# Varying a nanobody against a bacterial DUF433 domain-containing protein

Target, a bacterial DUF433 domain-containing protein: MLQEFLISRDQEVMGGTPVFAGTRVPVQALIEELMAGRSIHEFQEGYPRVETEQIIELLRRVSEMLETAHI

Starting nanobody: QVQLVESGGGSVQAGGSLRLSCAASGYNFIRFATAWFRQAPGKGDERVAVIYIGDGYTNYADSVKGRFTISQDNAKNTVYLQMNSLKPEDTALYYCASVIFDSDAELTLNWGQGTQVTVSS

The site was largely hydrophobic. It comprised the target's helical residues Val27, Ile31 and Met35, a second helical stretch including Val62, Met65 and Leu66, the tail from Ala69 to Ile71, and loop residues Ile7, Arg9 and Pro18. The nanobody's CDR loops covered most of it, while framework residues held the tail.

All structures and binding effects described here were computed, not measured. Numbering is sequential along each chain and follows no antibody scheme. Each variant was built on and compared with the reference, meaning the best design so far.

## Ile30Leu and Val50Pro

The binder's Ile30, in CDR1, rested against target Val27 and Ile31, while Val50 in CDR2 only grazed target Leu66. Predicted binding showed a gain over the starting design, and this variant became the reference.

Leu30 kept both contacts and added target Pro18 and Gln28, Pro50 remained peripheral, and framework Gln39 reached target Ile71. Leucine's branching may fit this patch better, although neither substitution was tested alone.

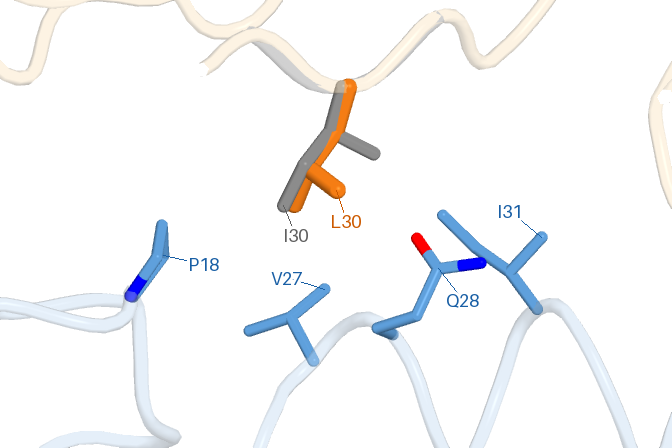
Ile30Leu, with the old side chain in gray, the new one in orange, and target Pro18, Val27, Gln28 and Ile31 in blue. These views use one predicted model apiece and draw its polar contacts as dashes; the text counts only contacts that most of the models share.

## Tyr52Phe and Phe101Tyr

Tyr52 in CDR2 lay against target Ser63 and Leu66, and Phe101 in CDR3 against target Ile7 and Pro18. The modelled interface was far worse than that of the reference, which was kept.

The variant could not be placed reliably on the target. Removing one hydroxyl, or adding another beside nonpolar residues, could have been responsible.

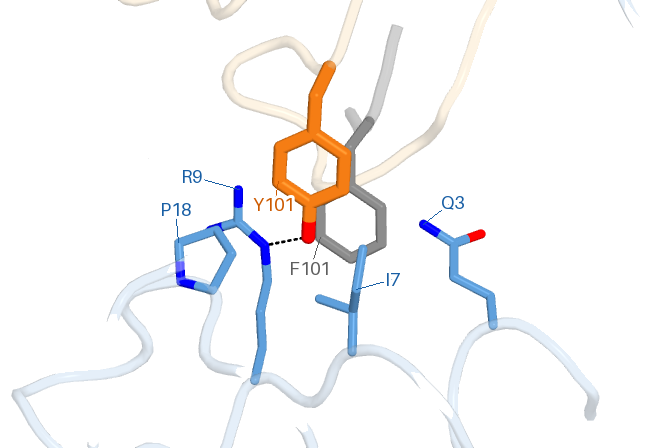
Phe101Tyr with target Gln3, Ile7, Arg9 and Pro18.

## Asp102Ser and Ser103Asp

In CDR3, Asp102 made a backbone hydrogen bond to target Arg9, which Ser103 scarcely reached. Exchanging the two did essentially nothing to predicted binding, and the reference stayed.

Ser102 had no lasting contact, while Asp103 took over the backbone bond and formed a salt bridge with Arg9. The interaction seems mainly to have moved along the loop, and a charge pair often gains little when water competes for it.

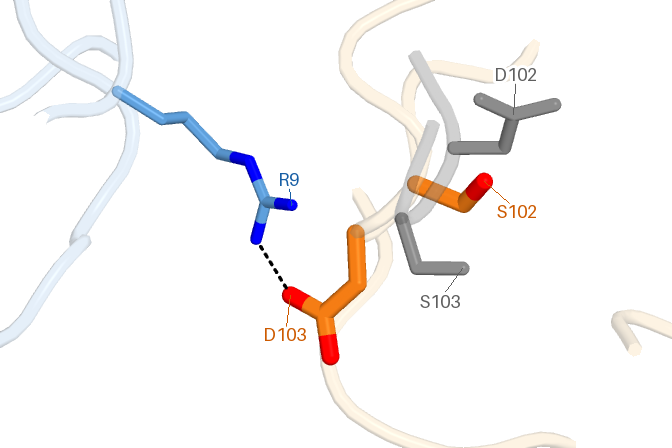
Asp102Ser and Ser103Asp beside target Arg9.

## Leu30Thr

The binder's Leu30 touched target Pro18, Val27, Gln28 and Ile31. With threonine there, expected affinity decreased, so leucine was retained.

Thr30 hydrogen-bonded to target Gln28 and still met Ile31, but lost Pro18 and Val27. The polar bond apparently did not repay the lost hydrophobic contact.

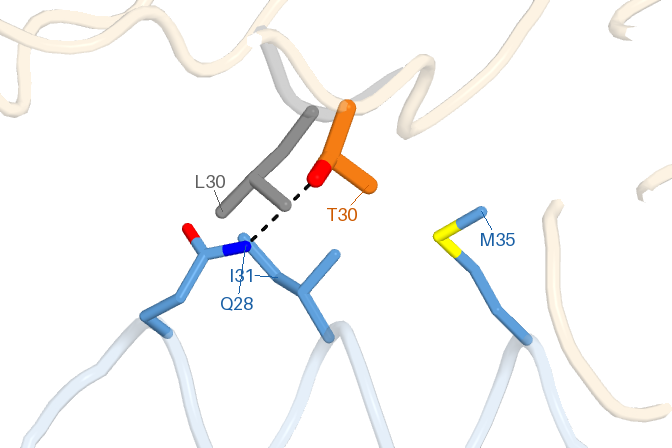
Leu30Thr with target Gln28, Ile31 and Met35, the old binder superimposed on the new pose.

## Ala33Tyr and Ala35Glu

In CDR1, Ala33 lightly brushed target Val62 and Leu66, and Ala35 sat against Leu66. The computed result was a large loss of binding, and both alanines stayed.

No dependable pose emerged. There may be too little room against this helix for an aromatic ring, and a carboxylate would be costly to bury beside leucine.

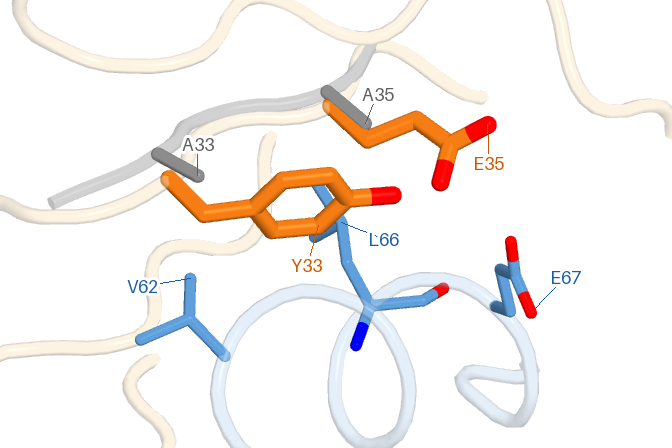
Ala33Tyr and Ala35Glu overlaid on the earlier pose, with target Val62, Leu66 and Glu67.

## Ile53Thr and Phe101Leu

Ile53 in CDR2 contacted target Ile31 and Met35, while Phe101 in CDR3 contacted target Ile7 and Pro18. The predicted interface was far better, and the variant became the reference.

Thr53 retained Met35, Leu101 met Ile7 and Val27, and the binder's Phe32 gained target Leu59. Smaller side chains may have let the loops settle more closely, but the credit cannot be divided between them.

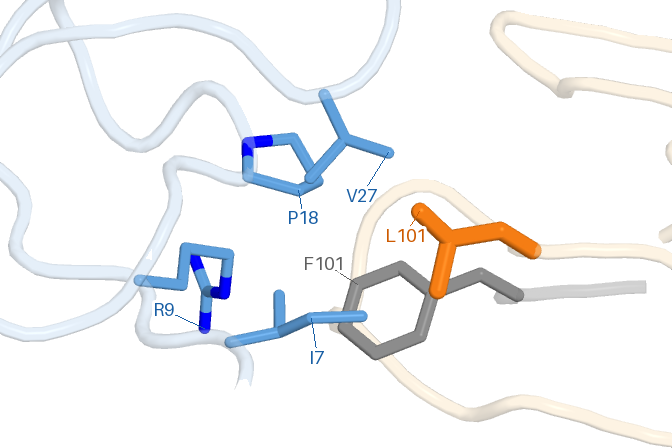
Phe101Leu with target Ile7, Arg9, Pro18 and Val27.

## Tyr52Phe and Thr108Asn

The binder's Tyr52 now covered target Val62, Ser63 and Leu66 and hydrogen-bonded to Ser63. Thr108 in CDR3 skimmed target Met65. These substitutions sharply reduced modelled binding and were dropped.

Phe52 lost the hydrogen bond and Leu66, while Asn108 remained marginal. Contacts from binder Phe32, Phe37 and Gln39 to target Leu59, Ala69 and Ile71, respectively, also disappeared. Both variants containing Phe52 fared badly, suggesting a role for the hydroxyl without isolating it.

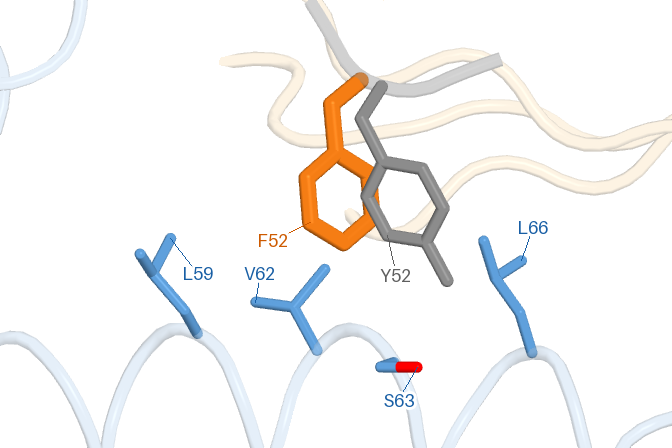
Tyr52Phe with target Leu59, Val62, Ser63 and Leu66.

## Leu30Ile and Thr34Leu

In this reference, CDR1's Leu30 lay on target Val27 and Gln28, and Thr34 hardly met target Leu66. Predicted affinity fell steeply, and neither substitution was kept.

The model gave no trustworthy arrangement. Isoleucine had been compatible with the starting pose, so suspicion falls more on Leu34, which might disturb the nanobody's own packing.

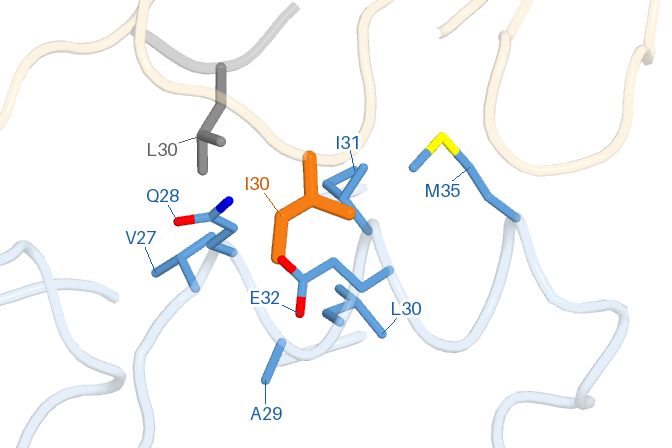
Leu30Ile overlaid on the earlier pose, with target residues including Val27, Gln28, Ile31 and Met35.

## Ser103Pro and Glu106Arg

Both CDR3 residues were on the fringe, Ser103 near target Arg9, Gly16 and Pro18, and Glu106 near target Gln3. Computed binding showed a large loss relative to the reference, which stood.

The variant's placement was uncertain, and the faint original contacts do not explain the loss. Proline's rigidity or the charge reversal may have altered the loop.

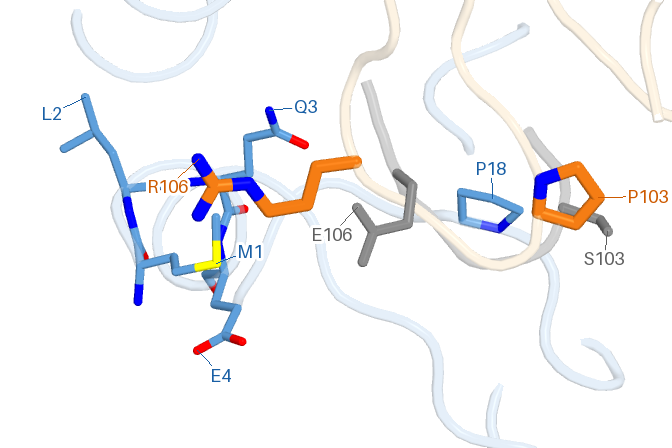
Ser103Pro and Glu106Arg overlaid on the earlier pose, with target Met1 to Glu4 and Pro18.

## Arg31Ile

The binder's Arg31, in CDR1, had no persistent contact with the target. With isoleucine, the modelled interface was better, and this variant became the reference.

The new residue made no stable contact either, although framework Asp45 gained a hydrogen bond to target His70. Local contacts do not explain the gain, and an indirect effect on neighboring binder residues Leu30 and Phe32 is only a possibility.

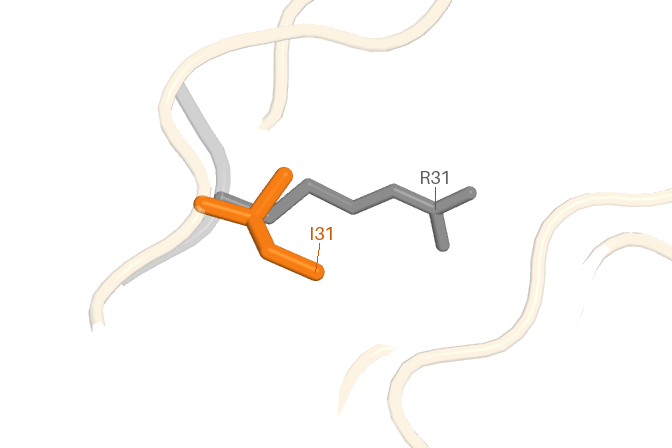
Arg31Ile on the binder, with no target residue near enough to be drawn.

## Ala97Ile and Val99Ser

In CDR3, Ala97 just reached target Leu66, while Val99 nestled among target Val62, Met65 and Leu66. The pair greatly reduced predicted binding and was discarded.

No reliable complex was obtained. Serine probably suited the hydrophobic patch poorly, and isoleucine may have crowded the base of the loop.

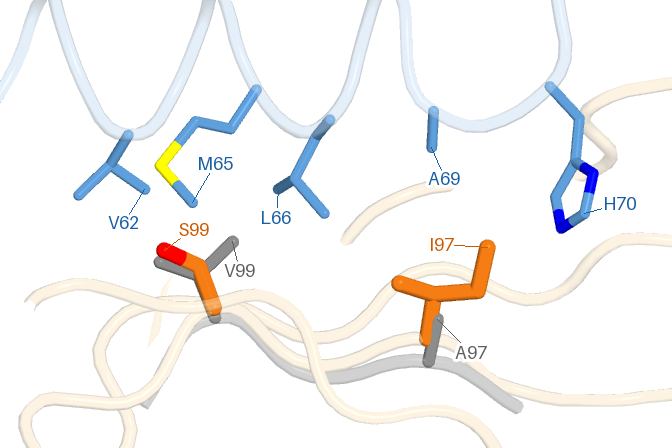
Ala97Ile and Val99Ser with target Val62, Met65, Leu66, Ala69 and His70.

## Leu101Ile and Glu106Asn

The binder's Leu101 touched target Ile7, Pro18 and Val27, and Glu106 grazed target Gln3. Expected affinity decreased, leaving the reference unchanged.

Both new residues kept the same partners, but binder Ala105 lost target Pro18. Branching closer to the backbone, or removal of the charge, may have shifted CDR3.

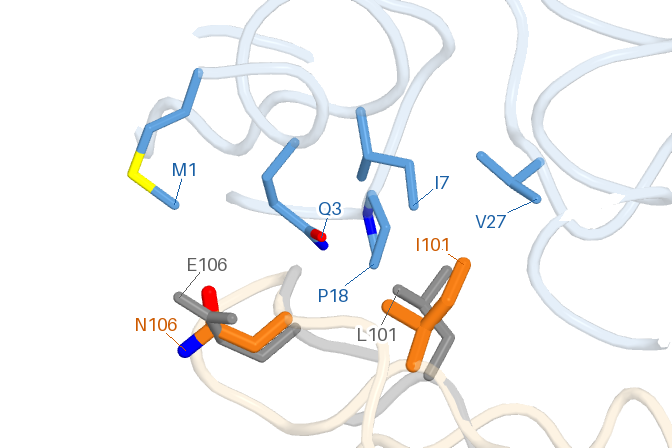
Leu101Ile and Glu106Asn with target Met1, Gln3, Ile7, Pro18 and Val27.

## Tyr52Trp and Asp104Asn

The binder's Tyr52 lay across target Val62, Ser63 and Leu66, bonded to Ser63, while Asp104 in CDR3 brushed target Arg9. The prediction was a large loss of binding, and the variant was set aside.

Trp52 added target Leu59 but lacked the hydrogen bond, and binder Ala105 gained Arg9. Meanwhile, framework Phe37, Asp45 and Arg47 lost interactions with target Ile71, His70 and Glu67, respectively. The larger ring may have gained local contact at the expense of the hold on the tail.

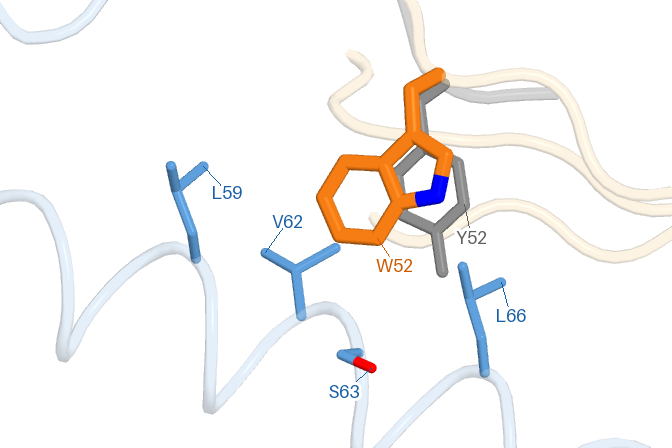
Tyr52Trp with target Leu59, Val62, Ser63 and Leu66.

## Glu106Ile and Leu107Gln

In CDR3, Glu106 made glancing contact with target Gln3, and Leu107 pressed against target Leu58, Val62 and Met65. The computed interface was far worse, so the reference remained.

The variant had no well-defined pose. Placing a polar amide on three hydrophobic residues is a plausible cause, although Ile106 may have contributed.

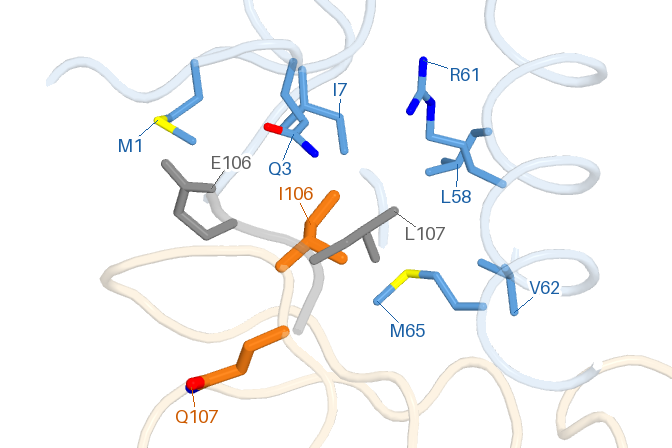
Glu106Ile and Leu107Gln overlaid on the earlier pose, with target residues including Gln3, Leu58, Val62 and Met65.

## Tyr52Leu and Thr108Phe

The binder's Tyr52 engaged target Val62, Ser63 and Leu66, while Thr108 sat at the edge of target Met65. Replacing both strongly reduced predicted binding, and neither change was carried forward.

Leu52 made no consistent contact, and Phe108 still only skimmed Met65. Binder Leu107 lost target Leu58 and Val62, and binder Asp45 lost its bond to target His70. Leucine probably could not replace tyrosine's reach and hydroxyl, though the bulk of Phe108 might also have displaced its neighbor.

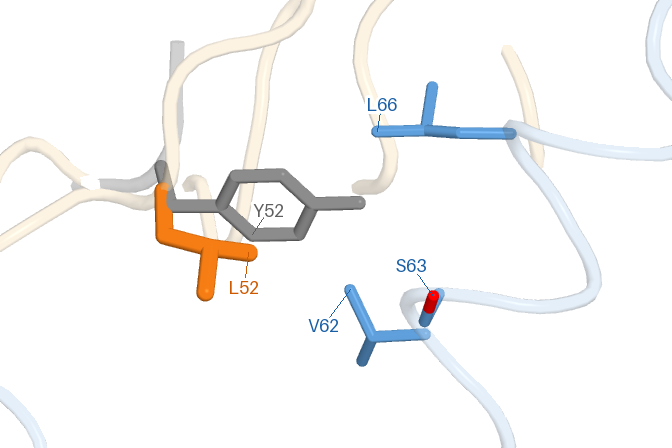
Tyr52Leu with target Val62, Ser63 and Leu66.

## Leu30Tyr

The binder's Leu30 rested on target Val27, Gln28 and Ile31. With tyrosine, expected affinity dropped sharply, and leucine stayed.

Tyr30 touched and hydrogen-bonded to Gln28 but lost both hydrophobic partners. As with threonine, bonding to Gln28 seemed a poor exchange for a nonpolar fit.

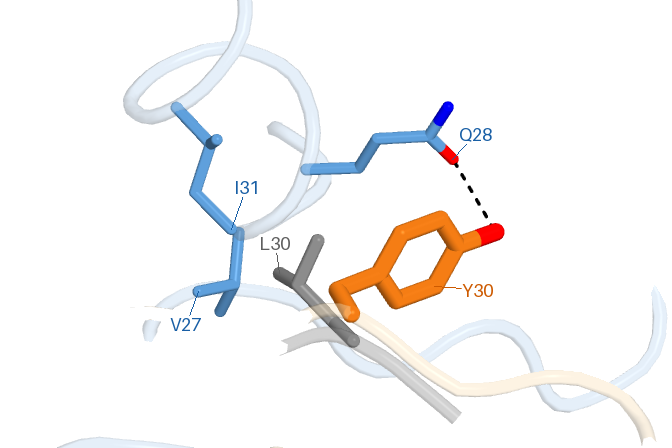
Leu30Tyr with target Val27, Gln28 and Ile31.

## Val99Glu

Val99 in CDR3 sat among target Val62, Met65 and Leu66. Glutamate brought a large loss in modelled binding and was not adopted.

No convincing pose was found. Burying a charge there was probably costly, which agrees with the earlier variant containing polar Ser99.

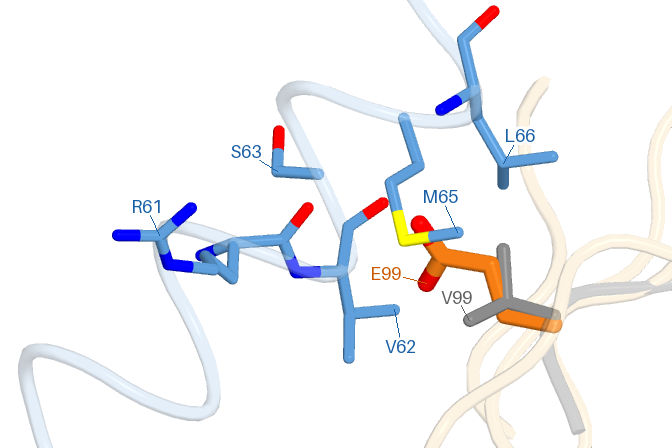
Val99Glu overlaid on the earlier pose, with target Arg61, Val62, Ser63, Met65 and Leu66.

## The resulting design

The best design was the reference established by Arg31Ile, which also carried Ile30Leu, Val50Pro, Ile53Thr and Phe101Leu. Its predicted binding was far better than that of the starting nanobody, and its interface was modelled with confidence.

Final nanobody: QVQLVESGGGSVQAGGSLRLSCAASGYNFLIFATAWFRQAPGKGDERVAPIYTGDGYTNYADSVKGRFTISQDNAKNTVYLQMNSLKPEDTALYYCASVILDSDAELTLNWGQGTQVTVSS

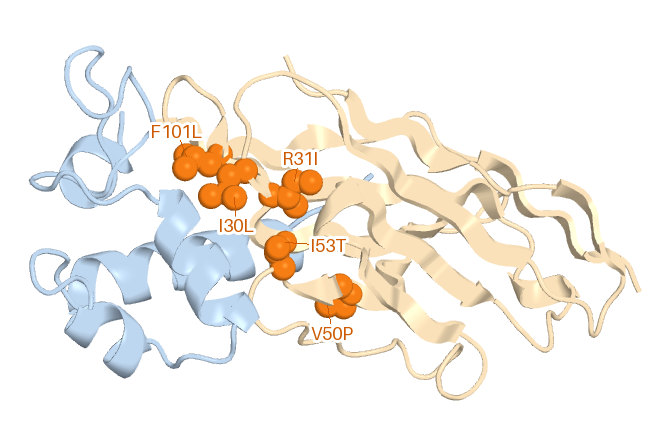
The final complex, with the target in pale blue, the binder in pale orange, and side chains that differ from the start as orange spheres.

## What this target wants from a binder

The predictions favor closely fitted nonpolar side chains over the target's hydrophobic surface. On the binder, that means leucine at 30 against target Val27 and Ile31, valine at 99 and leucine at 107 around target Val62 and Met65, and leucine at 101 toward target Ile7 and Pro18. Tyrosine appears preferred at 52, where it combines ring contact with a hydrogen bond to target Ser63. The evidence for 52, 101 and 107 comes only from paired substitutions.

Binder Phe32 spanned both helical stretches, framework Arg47 bonded to the target's backbone, and Phe37, Gln39, Asp45, Tyr95 and Trp111 held the target's tail, though none was varied. Isoleucine at binder position 31 helped without steady contact, so residues beside the interface also deserve attention.

The predictions argue against polar or charged residues at binder positions 99 and 107, enlarging the small residues at 33 to 35, and combining proline at 103 with arginine at 106. They also disfavor giving up hydrophobic contact for a hydrogen bond to target Gln28.